# Fitting a nanobody to IFT25

A phenylalanine stands out from a strand of intraflagellar transport protein 25 homolog (IFT25), in a site that mixes aromatic rings with polar and acidic loops. All structures and binding effects described here are computed, and none has been measured.

Target sequence: MFDVALKSAGAQVVLATSSDANYPPENIIDGDQETFWASTGLFPQEFIVTFSSMMSLQRIEIACFNVKKISFQTSKETEPLNFEDVLEKELDATDNTLQQEEFPVNNKRATHLRVIIESGYDHFVSVHRLSINGNAIHG

Starting nanobody: QLQLVESGGGLVQAGGSMRLSCAASRNIGPFIVGWHRQAPGKQRELVAKILGEMTYYADSVKGRFTISRDNTKNTVYLQMNSLKVEDTAVYYCAAYEIKRSEDYWGQGTQVTVSS

Structure prediction before any mutation:
């Protein structure tokens, strides 16, 4: 098992609904919690990660700030289309500290992950790291 | 520690303009910096805030106020146009980092809008 969402593992952020040059969406998958993607409070906000190949996902981990309702969707298509729901969660508010969350997803097959921030606790939200334990699938 | 000093307040006629400055003791790049105000007998309220190039404004000031920053001077500005008597308040600069629980506050600057 390895982190299939790392840029160094061939993952790419192929869509983000907002971007600032100081806090770009590539920071989500660089493996460094000191960097982050910052998004406006015009919800919903989302980003899409495309993996280097079809993956079996075991556990999704996310480090973020001011996120309230978050949902995850996957696609098995070659293109990031026809997403299906995986889970949604209302995260606990934190007092200016990083939210560290993990979600078991039990061998979910995917070529793309869509992460949707439905609402937040502040007018700016940030995603500091997305990590996904998984394996490559041949076939 | 971060220290914040507000300046630029004073007396202004309704319909006029005023620019507030918030000078920081060190680099404010990693901070969310904002302006709050407190009118007599009211609770302190958020006016505007900025992170990088992204801004947020309270509905009561949208289109009249502009927040901006100059990182080379470690300063955040609030340009207030079309001022109204109800904008009369003490204006406070505040800053916080996304990952930290500590907020930093200036001492405030009085803005008085006369009719």
């Amino acid at each position: 098992m390895f982190d299939v969402a790392l840029k160094s593992a061939g993952a790419q952020v192929v869509l983000a609904t907002s971007s600032d040059a100081n806090y770009p969406p590539e920071n989500i998958i660089d493996g460094d919690q000191e960097t982050f993607w910052a998004s406006t409070g015009l919800f919903p906000q989302e980003f899409i990660v495309t993996f280097s190949s079809m993956m079996s996902l075991q556990r999704i981990e996310i480090a973020c700030f001011n996120v309230k309702k978050i949902s995850f969707q996957t696609s098995k298509e070659t293109e990031p289309l026809n997403f299906e729901d995986v889970l949604e969660k209302e995260l606990d508010a934190t007092d200016n500290t990083l939210q560290q969350e993990e979600f078991p997803v039990n061998n979910k097959r995917a070529t793309h992950l869509r992460v949707i921030i439905e609402s937040g606790y502040d007018h700016f939200v940030s995603v500091h790291r997305l990590s996904i334990n998984g394996n490559a699938i041949h076939g | 520690q971060l220290q914040l000093v507000e300046s630029g307040g004073g007396l202004v006629q309704a319909g006029g303009s005023m620019r507030l400055s918030c000078a920081a003791s060190r680099n404010i790049g990693p901070f969310i910096v904002g302006w709050h105000r407190q009118a007599p007998g009211k609770q302190r309220e958020l006016v505007a805030k900025i992170l990088g190039e992204m801004t947020y404004y309270a509905d009561s000031v949208k289109g009249r106020f502009t927040i901006s920053r100059d990182n080379t001077k470690n300063t955040v500005y609030l340009q207030m146009n079309s001022l109204k008597v109800e904008d009369t308040a003490v204006y406070y600069c505040a800053a916080y980092e996304i990952k930290r629980s500590e907020d930093y506050w200036g001492q405030g600057t009085q803005v008085t809008v006369s009719s």

Numbering runs sequentially along each chain, without an antibody scheme. That phenylalanine is target Phe124, and it faces the nanobody's CDR2 loop. Each round alters the current lead and is compared with it. Changed residues always belong to the binder.

## Round 1

Q: What comes of changing proline 30 to asparagine and lysine 99 to glycine? In CDR1, the proline grazes target Tyr23; in CDR3, the lysine brushes target Asn96, Thr97 and Leu98.

A: The pair ranks better and becomes the current lead. Asn30 rests against target Phe36, while binder Tyr96 reaches target Phe65 and binder Arg100 forms a salt bridge with target Glu34. Gly99 touches little, so added flexibility may let the loops settle.

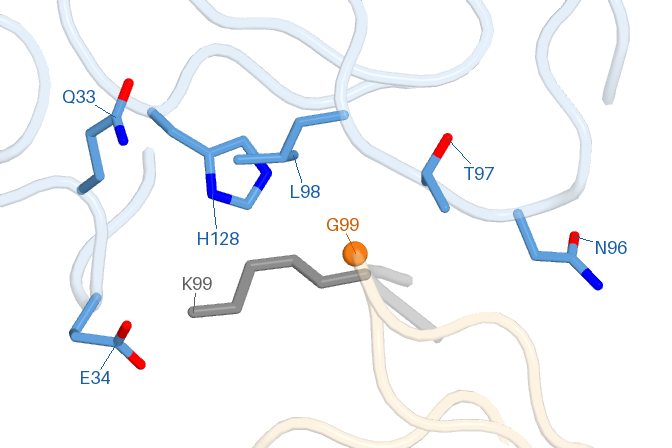
Lysine 99 (gray, old) to glycine (orange, new), with target Glu34, Asn96 and Leu98 in blue. Only one of the repeated predictions is pictured each time, with dashes for its possible hydrogen bonds; the text follows the consensus of the predictions, so the two can differ.

## Round 2

Q: How about leucine 51 to tyrosine and glycine 99 to tryptophan? Leu51, in CDR2, lies against target Tyr23 and Phe124; Gly99 skims target Phe65 and Asn96 through Leu98.

A: The variant ranks far worse. No reliable binding pose emerges, perhaps because the larger rings lack room.

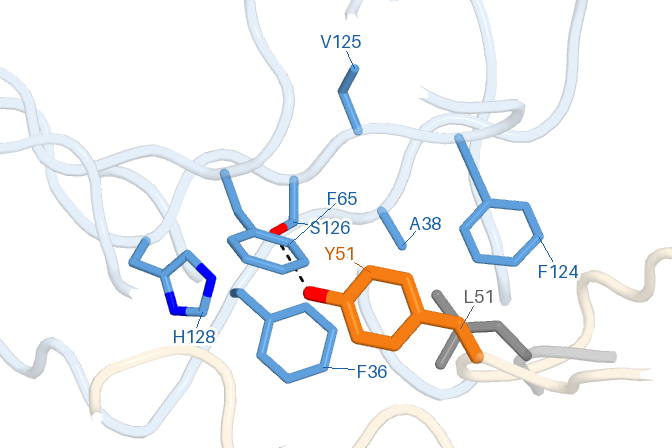
Leucine 51 to tyrosine, with target Phe36, Ala38 and Phe124.

## Round 3

Q: What follows from methionine 54 to isoleucine and serine 101 to glycine? Met54, in CDR2, covers target Ala38, Ser39, Thr40 and Phe124; Ser101, in CDR3, brushes target Asp95 through Thr97.

A: This is expected to hurt. Ile54 trades target Ser39 for Asp20, and Gly101 gains a backbone hydrogen bond to target Asn96. These contacts do not clearly explain the decline.

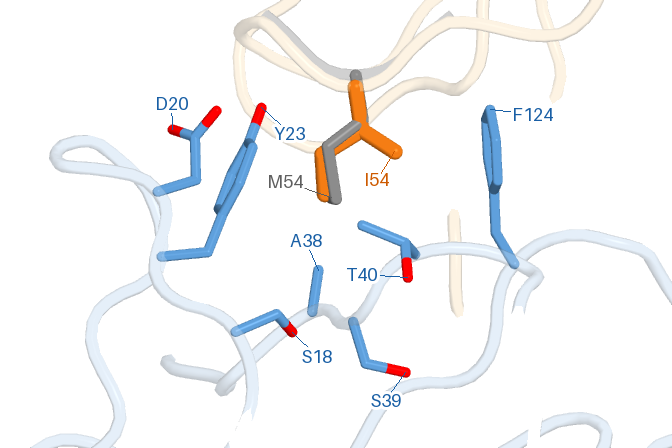
Methionine 54 to isoleucine, with target Asp20, Ser39 and Phe124.

## Round 4

Q: And isoleucine 32 to threonine with isoleucine 98 to leucine? Ile32, in CDR1, meets target Phe124; Ile98, in CDR3, meets target Phe36 and Phe65.

A: The pair badly underperforms in silico and cannot be placed with confidence. Threonine may offer the ring too little nonpolar surface, or leucine's different branching may fit poorly.

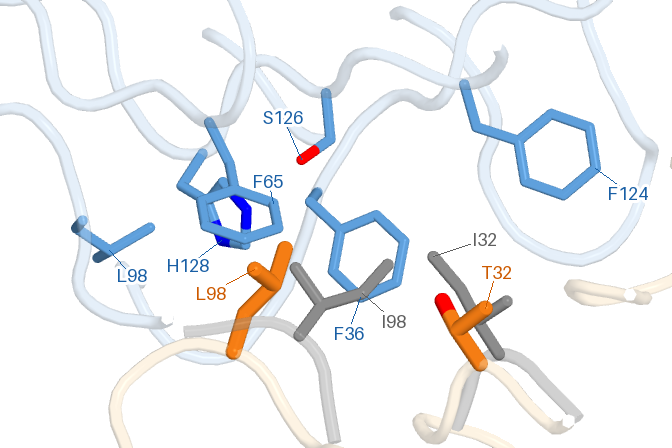
Isoleucine 98 to leucine and isoleucine 32 to threonine, with target Phe36, Phe65 and Phe124.

## Round 5

Q: How do lysine 49 to arginine and arginine 100 to lysine fare? Lys49, in CDR2, salt-bridges target Asp122, hydrogen-bonds to His123 and leans on Phe124. Binder Arg100 pairs with target Glu34 and bonds to the target's Asn96 backbone.

A: They rank far worse, leaving the pose uncertain. Both charges are preserved, so reach and hydrogen-bond geometry probably matter.

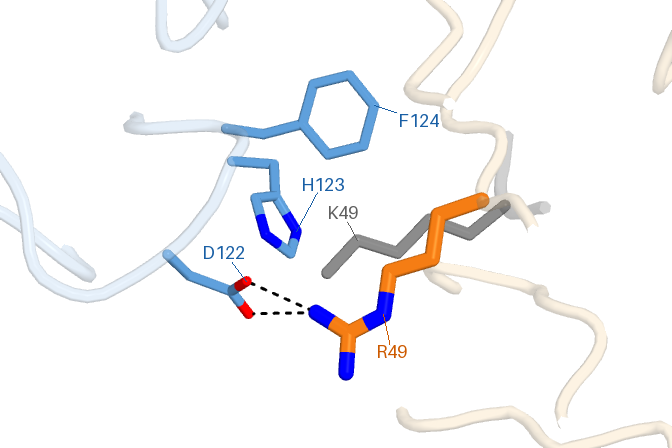
Lysine 49 to arginine, with target Asp122, His123 and Phe124.

## Round 6

Q: What about threonine 55 to tryptophan and tyrosine 56 to leucine in CDR2? Thr55 grazes target Phe124, and Tyr56 rests on target His123.

A: These are expected to hurt greatly. Trp55 makes scant contact and Leu56 still meets target His123, but binder Lys49 loses its hold on that histidine, which may explain the drop.

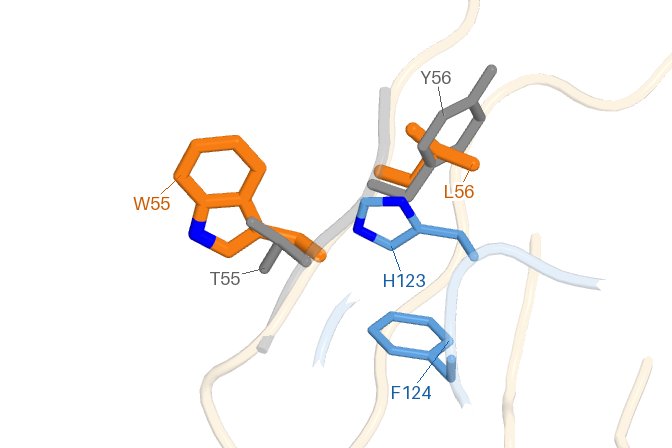
Tyrosine 56 to leucine and threonine 55 to tryptophan, with target His123 and Phe124.

## Round 7

Q: What happens with asparagine 30 to serine and arginine 100 to lysine? Asn30 contacts target Phe36; Arg100 engages target Glu34 and Asn96.

A: The design ranks worse. Ser30 only grazes target Tyr23, and Lys100 keeps the backbone bond without the salt bridge. The shorter side chains may not reach their partners.

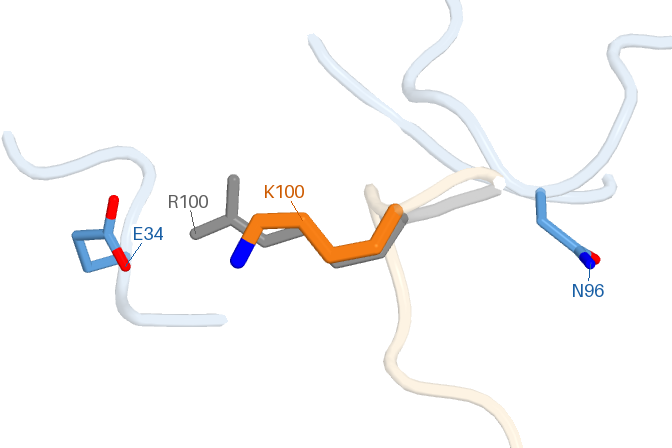
Arginine 100 to lysine, with target Glu34 and Asn96.

## Round 8

Q: What if methionine 54 to isoleucine comes with serine 101 to alanine? Met54 spans target Ala38 through Thr40 and Phe124; Ser101 skims the target's Asn96 loop.

A: The ranking is about level, and the current lead stays. Ile54 meets target Asp20, Thr40 and Phe124, while Ala101 touches little. Gains elsewhere, including binder Leu51 against target Phe36, may offset binder Lys49 leaving target His123 and Phe124.

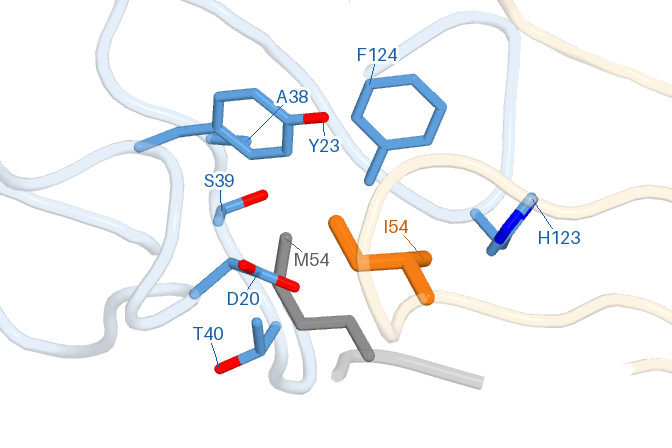
Methionine 54 to isoleucine, with target Asp20, Thr40 and Phe124.

## Round 9

Q: How about glutamate 53 to tyrosine and methionine 54 to leucine? Glu53 bonds through its backbone to target Asp20, bringing like charges close; Met54 covers target Ala38 through Thr40 and Phe124.

A: The variant ranks far worse and has no dependable pose. Tyrosine's bulk or leucine's branching may outweigh any relief from charge repulsion.

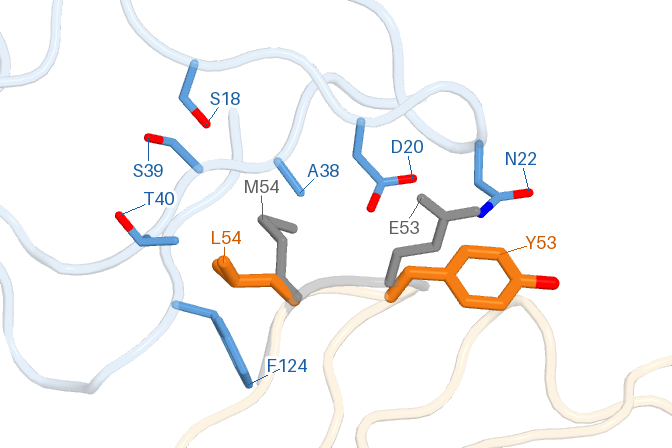
Methionine 54 to leucine and glutamate 53 to tyrosine, overlaid on the earlier pose with target Asp20, Thr40 and Phe124.

## Round 10

Q: What comes of isoleucine 98 to valine and serine 101 to alanine? Ile98 lies against target Phe36 and Phe65; Ser101 brushes the target's Asn96 loop.

A: The pair outperforms the current lead in silico and replaces it. Val98 keeps target Phe36, and Ala101 forms a backbone hydrogen bond with target Asn96. Alanine lacks that bond in round 8, so the smaller valine may help CDR3 settle.

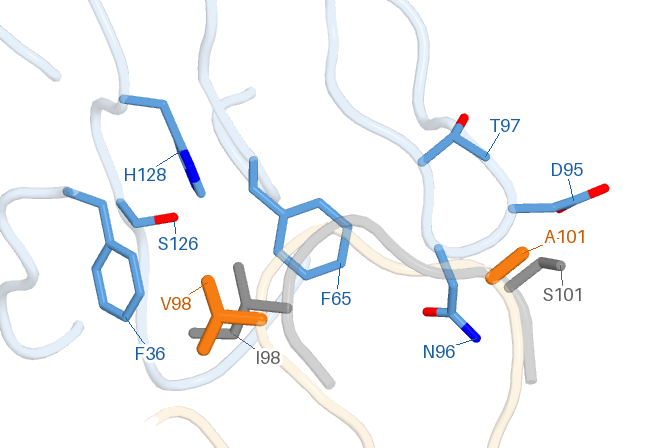
Isoleucine 98 to valine and serine 101 to alanine, with target Phe36, Phe65 and Asn96.

## Round 11

Q: And asparagine 30 to glycine with glycine 99 to proline? Asn30 rests on target Phe36; Gly99 lightly touches target Phe65 and Asn96 through Leu98.

A: This is expected to hurt substantially. Pro99 presses against target Phe65 and Leu98, but Gly30 leaves target Phe36, and binder Gly52 and Ala101 lose their backbone bonds to the target. Altered backbone freedom may displace the loops.

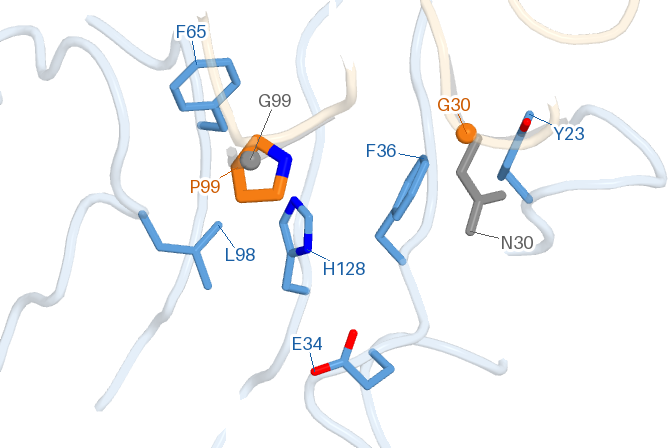
Glycine 99 to proline and asparagine 30 to glycine, with target Tyr23, Phe36 and Phe65.

## Round 12

Q: How do glycine 99 to leucine and alanine 101 to leucine fare? Gly99 skims the target's Asn96 loop, to which Ala101 hydrogen-bonds.

A: They underperform in silico. Leu99 reaches target Glu34 and Phe36, and Leu101 covers target Phe65 and Asn96 through Leu98. However, the backbone bond at 101 disappears, as does binder Tyr96's bond to target Asp122. Extra packing apparently fails to compensate.

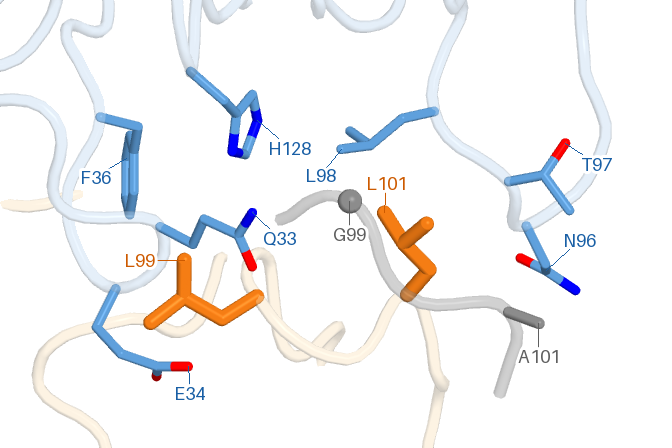
Alanine 101 to leucine and glycine 99 to leucine, with target Glu34, Phe36 and Asn96.

## Round 13

Q: What follows from lysine 49 to tryptophan and valine 98 to leucine? Lys49 engages target Asp122, His123 and Phe124; Val98 meets target Phe36.

A: The design ranks far worse, with no trustworthy placement. Tryptophan cannot form the salt bridge, and Leu98 also features in round 4's decline, so either could be responsible.

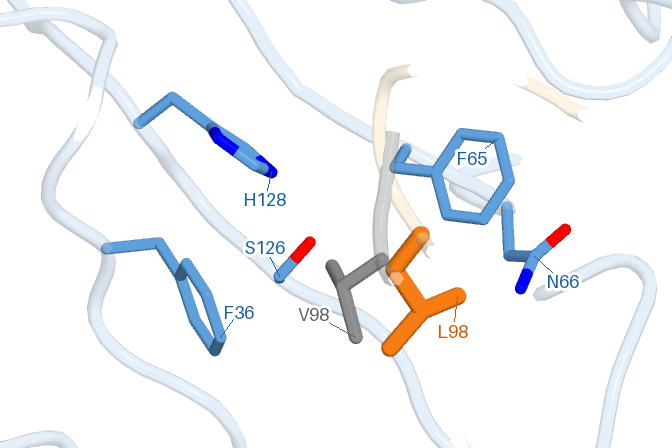
Valine 98 to leucine, overlaid on the earlier pose with target Phe36 and Phe65.

## Round 14

Q: What about glycine 29 to leucine and tyrosine 96 to glutamine? In CDR1, Gly29's backbone bonds to target Tyr23; in CDR3, Tyr96 touches target Phe65 and hydrogen-bonds to Asp122.

A: These are expected to help, and both carry forward. Leu29 keeps the backbone bond and adds packing against target Asn22 and Tyr23. Gln96 switches to target Asn96, touching it and forming a hydrogen bond. Covering the tyrosine ring, pairing the amides, or both may contribute.

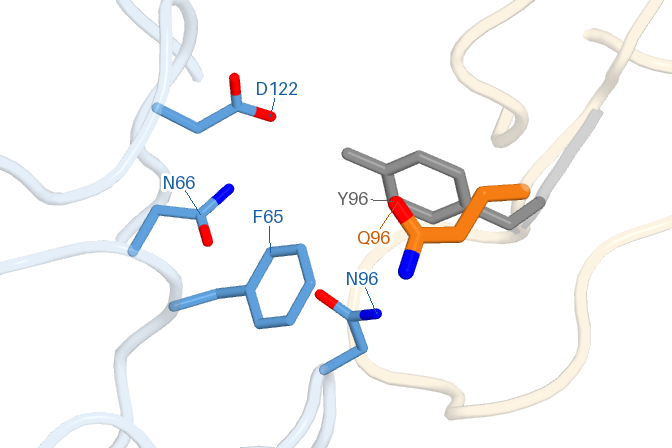
Tyrosine 96 to glutamine, with target Phe65, Asn96 and Asp122.

## Round 15

Q: What happens with asparagine 30 to arginine and alanine 101 to serine? Asn30 contacts target Phe36; Ala101 bonds to the target's Asn96 backbone.

A: Little difference is predicted, so the current lead stands. Arg30 swaps target Phe36 for a salt bridge and hydrogen bond with Glu34, while Ser101 touches target Asn96 without the backbone bond. Gains and losses may cancel.

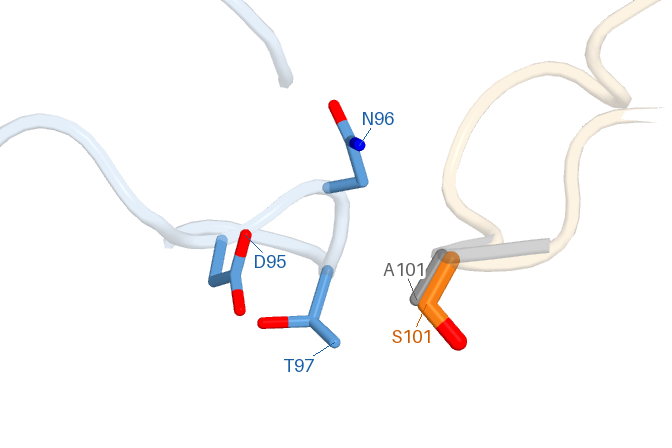
Alanine 101 to serine, with target Asp95, Asn96 and Thr97.

## Round 16

Q: How about isoleucine 50 to tryptophan and glutamate 53 to lysine in CDR2? Ile50 grazes target Phe124; Glu53's backbone bonds to the similarly charged target Asp20.

A: The pair ranks far worse. Lys53 keeps the backbone bond but gains no salt bridge, Trp50 adds no contact, and binder Lys49 loses its hydrogen bond to target His123. Tryptophan's bulk may distort the loop, though its effect is not isolated.

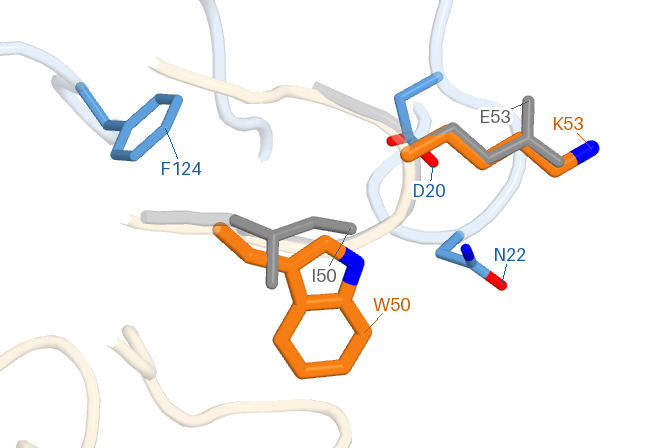
Glutamate 53 to lysine and isoleucine 50 to tryptophan, with target Asp20, Asn22 and Phe124.

## What the target wants

The best design comes from round 14 and ranks far better than the start, with a confidently predicted interface. It carries Leu29, Asn30, Gln96, Val98, Gly99 and Ala101.

Final sequence: QLQLVESGGGLVQAGGSMRLSCAASRNILNFIVGWHRQAPGKQRELVAKILGEMTYYADSVKGRFTISRDNTKNTVYLQMNSLKVEDTAVYYCAAQEVGRAEDYWGQGTQVTVSS

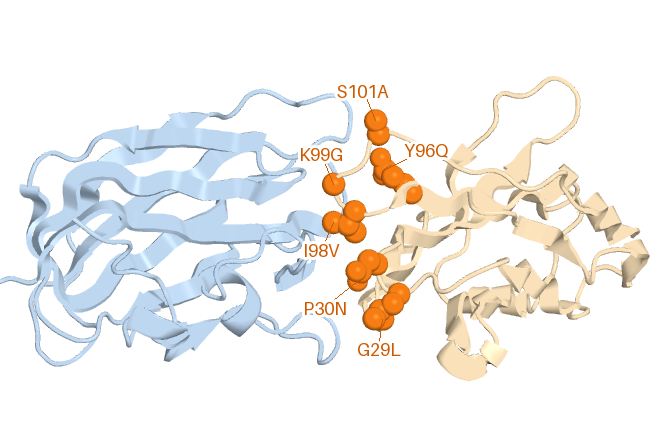
The final complex, with the target pale blue, the binder pale orange and changed side chains as orange spheres.

The predictions favor nonpolar side chains around the target's rings: binder Ile32, Leu51 and Met54 on Phe124, binder Leu29 on Tyr23, and a compact binder Val98 against Phe36 and Phe65. Binder Asn30 also lies on Phe36.

At the polar edges, they favor binder Lys49 beside target Asp122 and His123, with binder Tyr56 against the histidine. Target Asn96 suits a CDR3 offering glutamine at 96, backbone hydrogen bonds from 100 and 101, and small residues at 99 and 101.

Because the changes come in pairs, individual blame is uncertain. Still, the predictions favor avoiding replacements for binder Lys49, leucine at 98, larger residues at 99, and new aromatic rings at 50, 51, 53 or 55.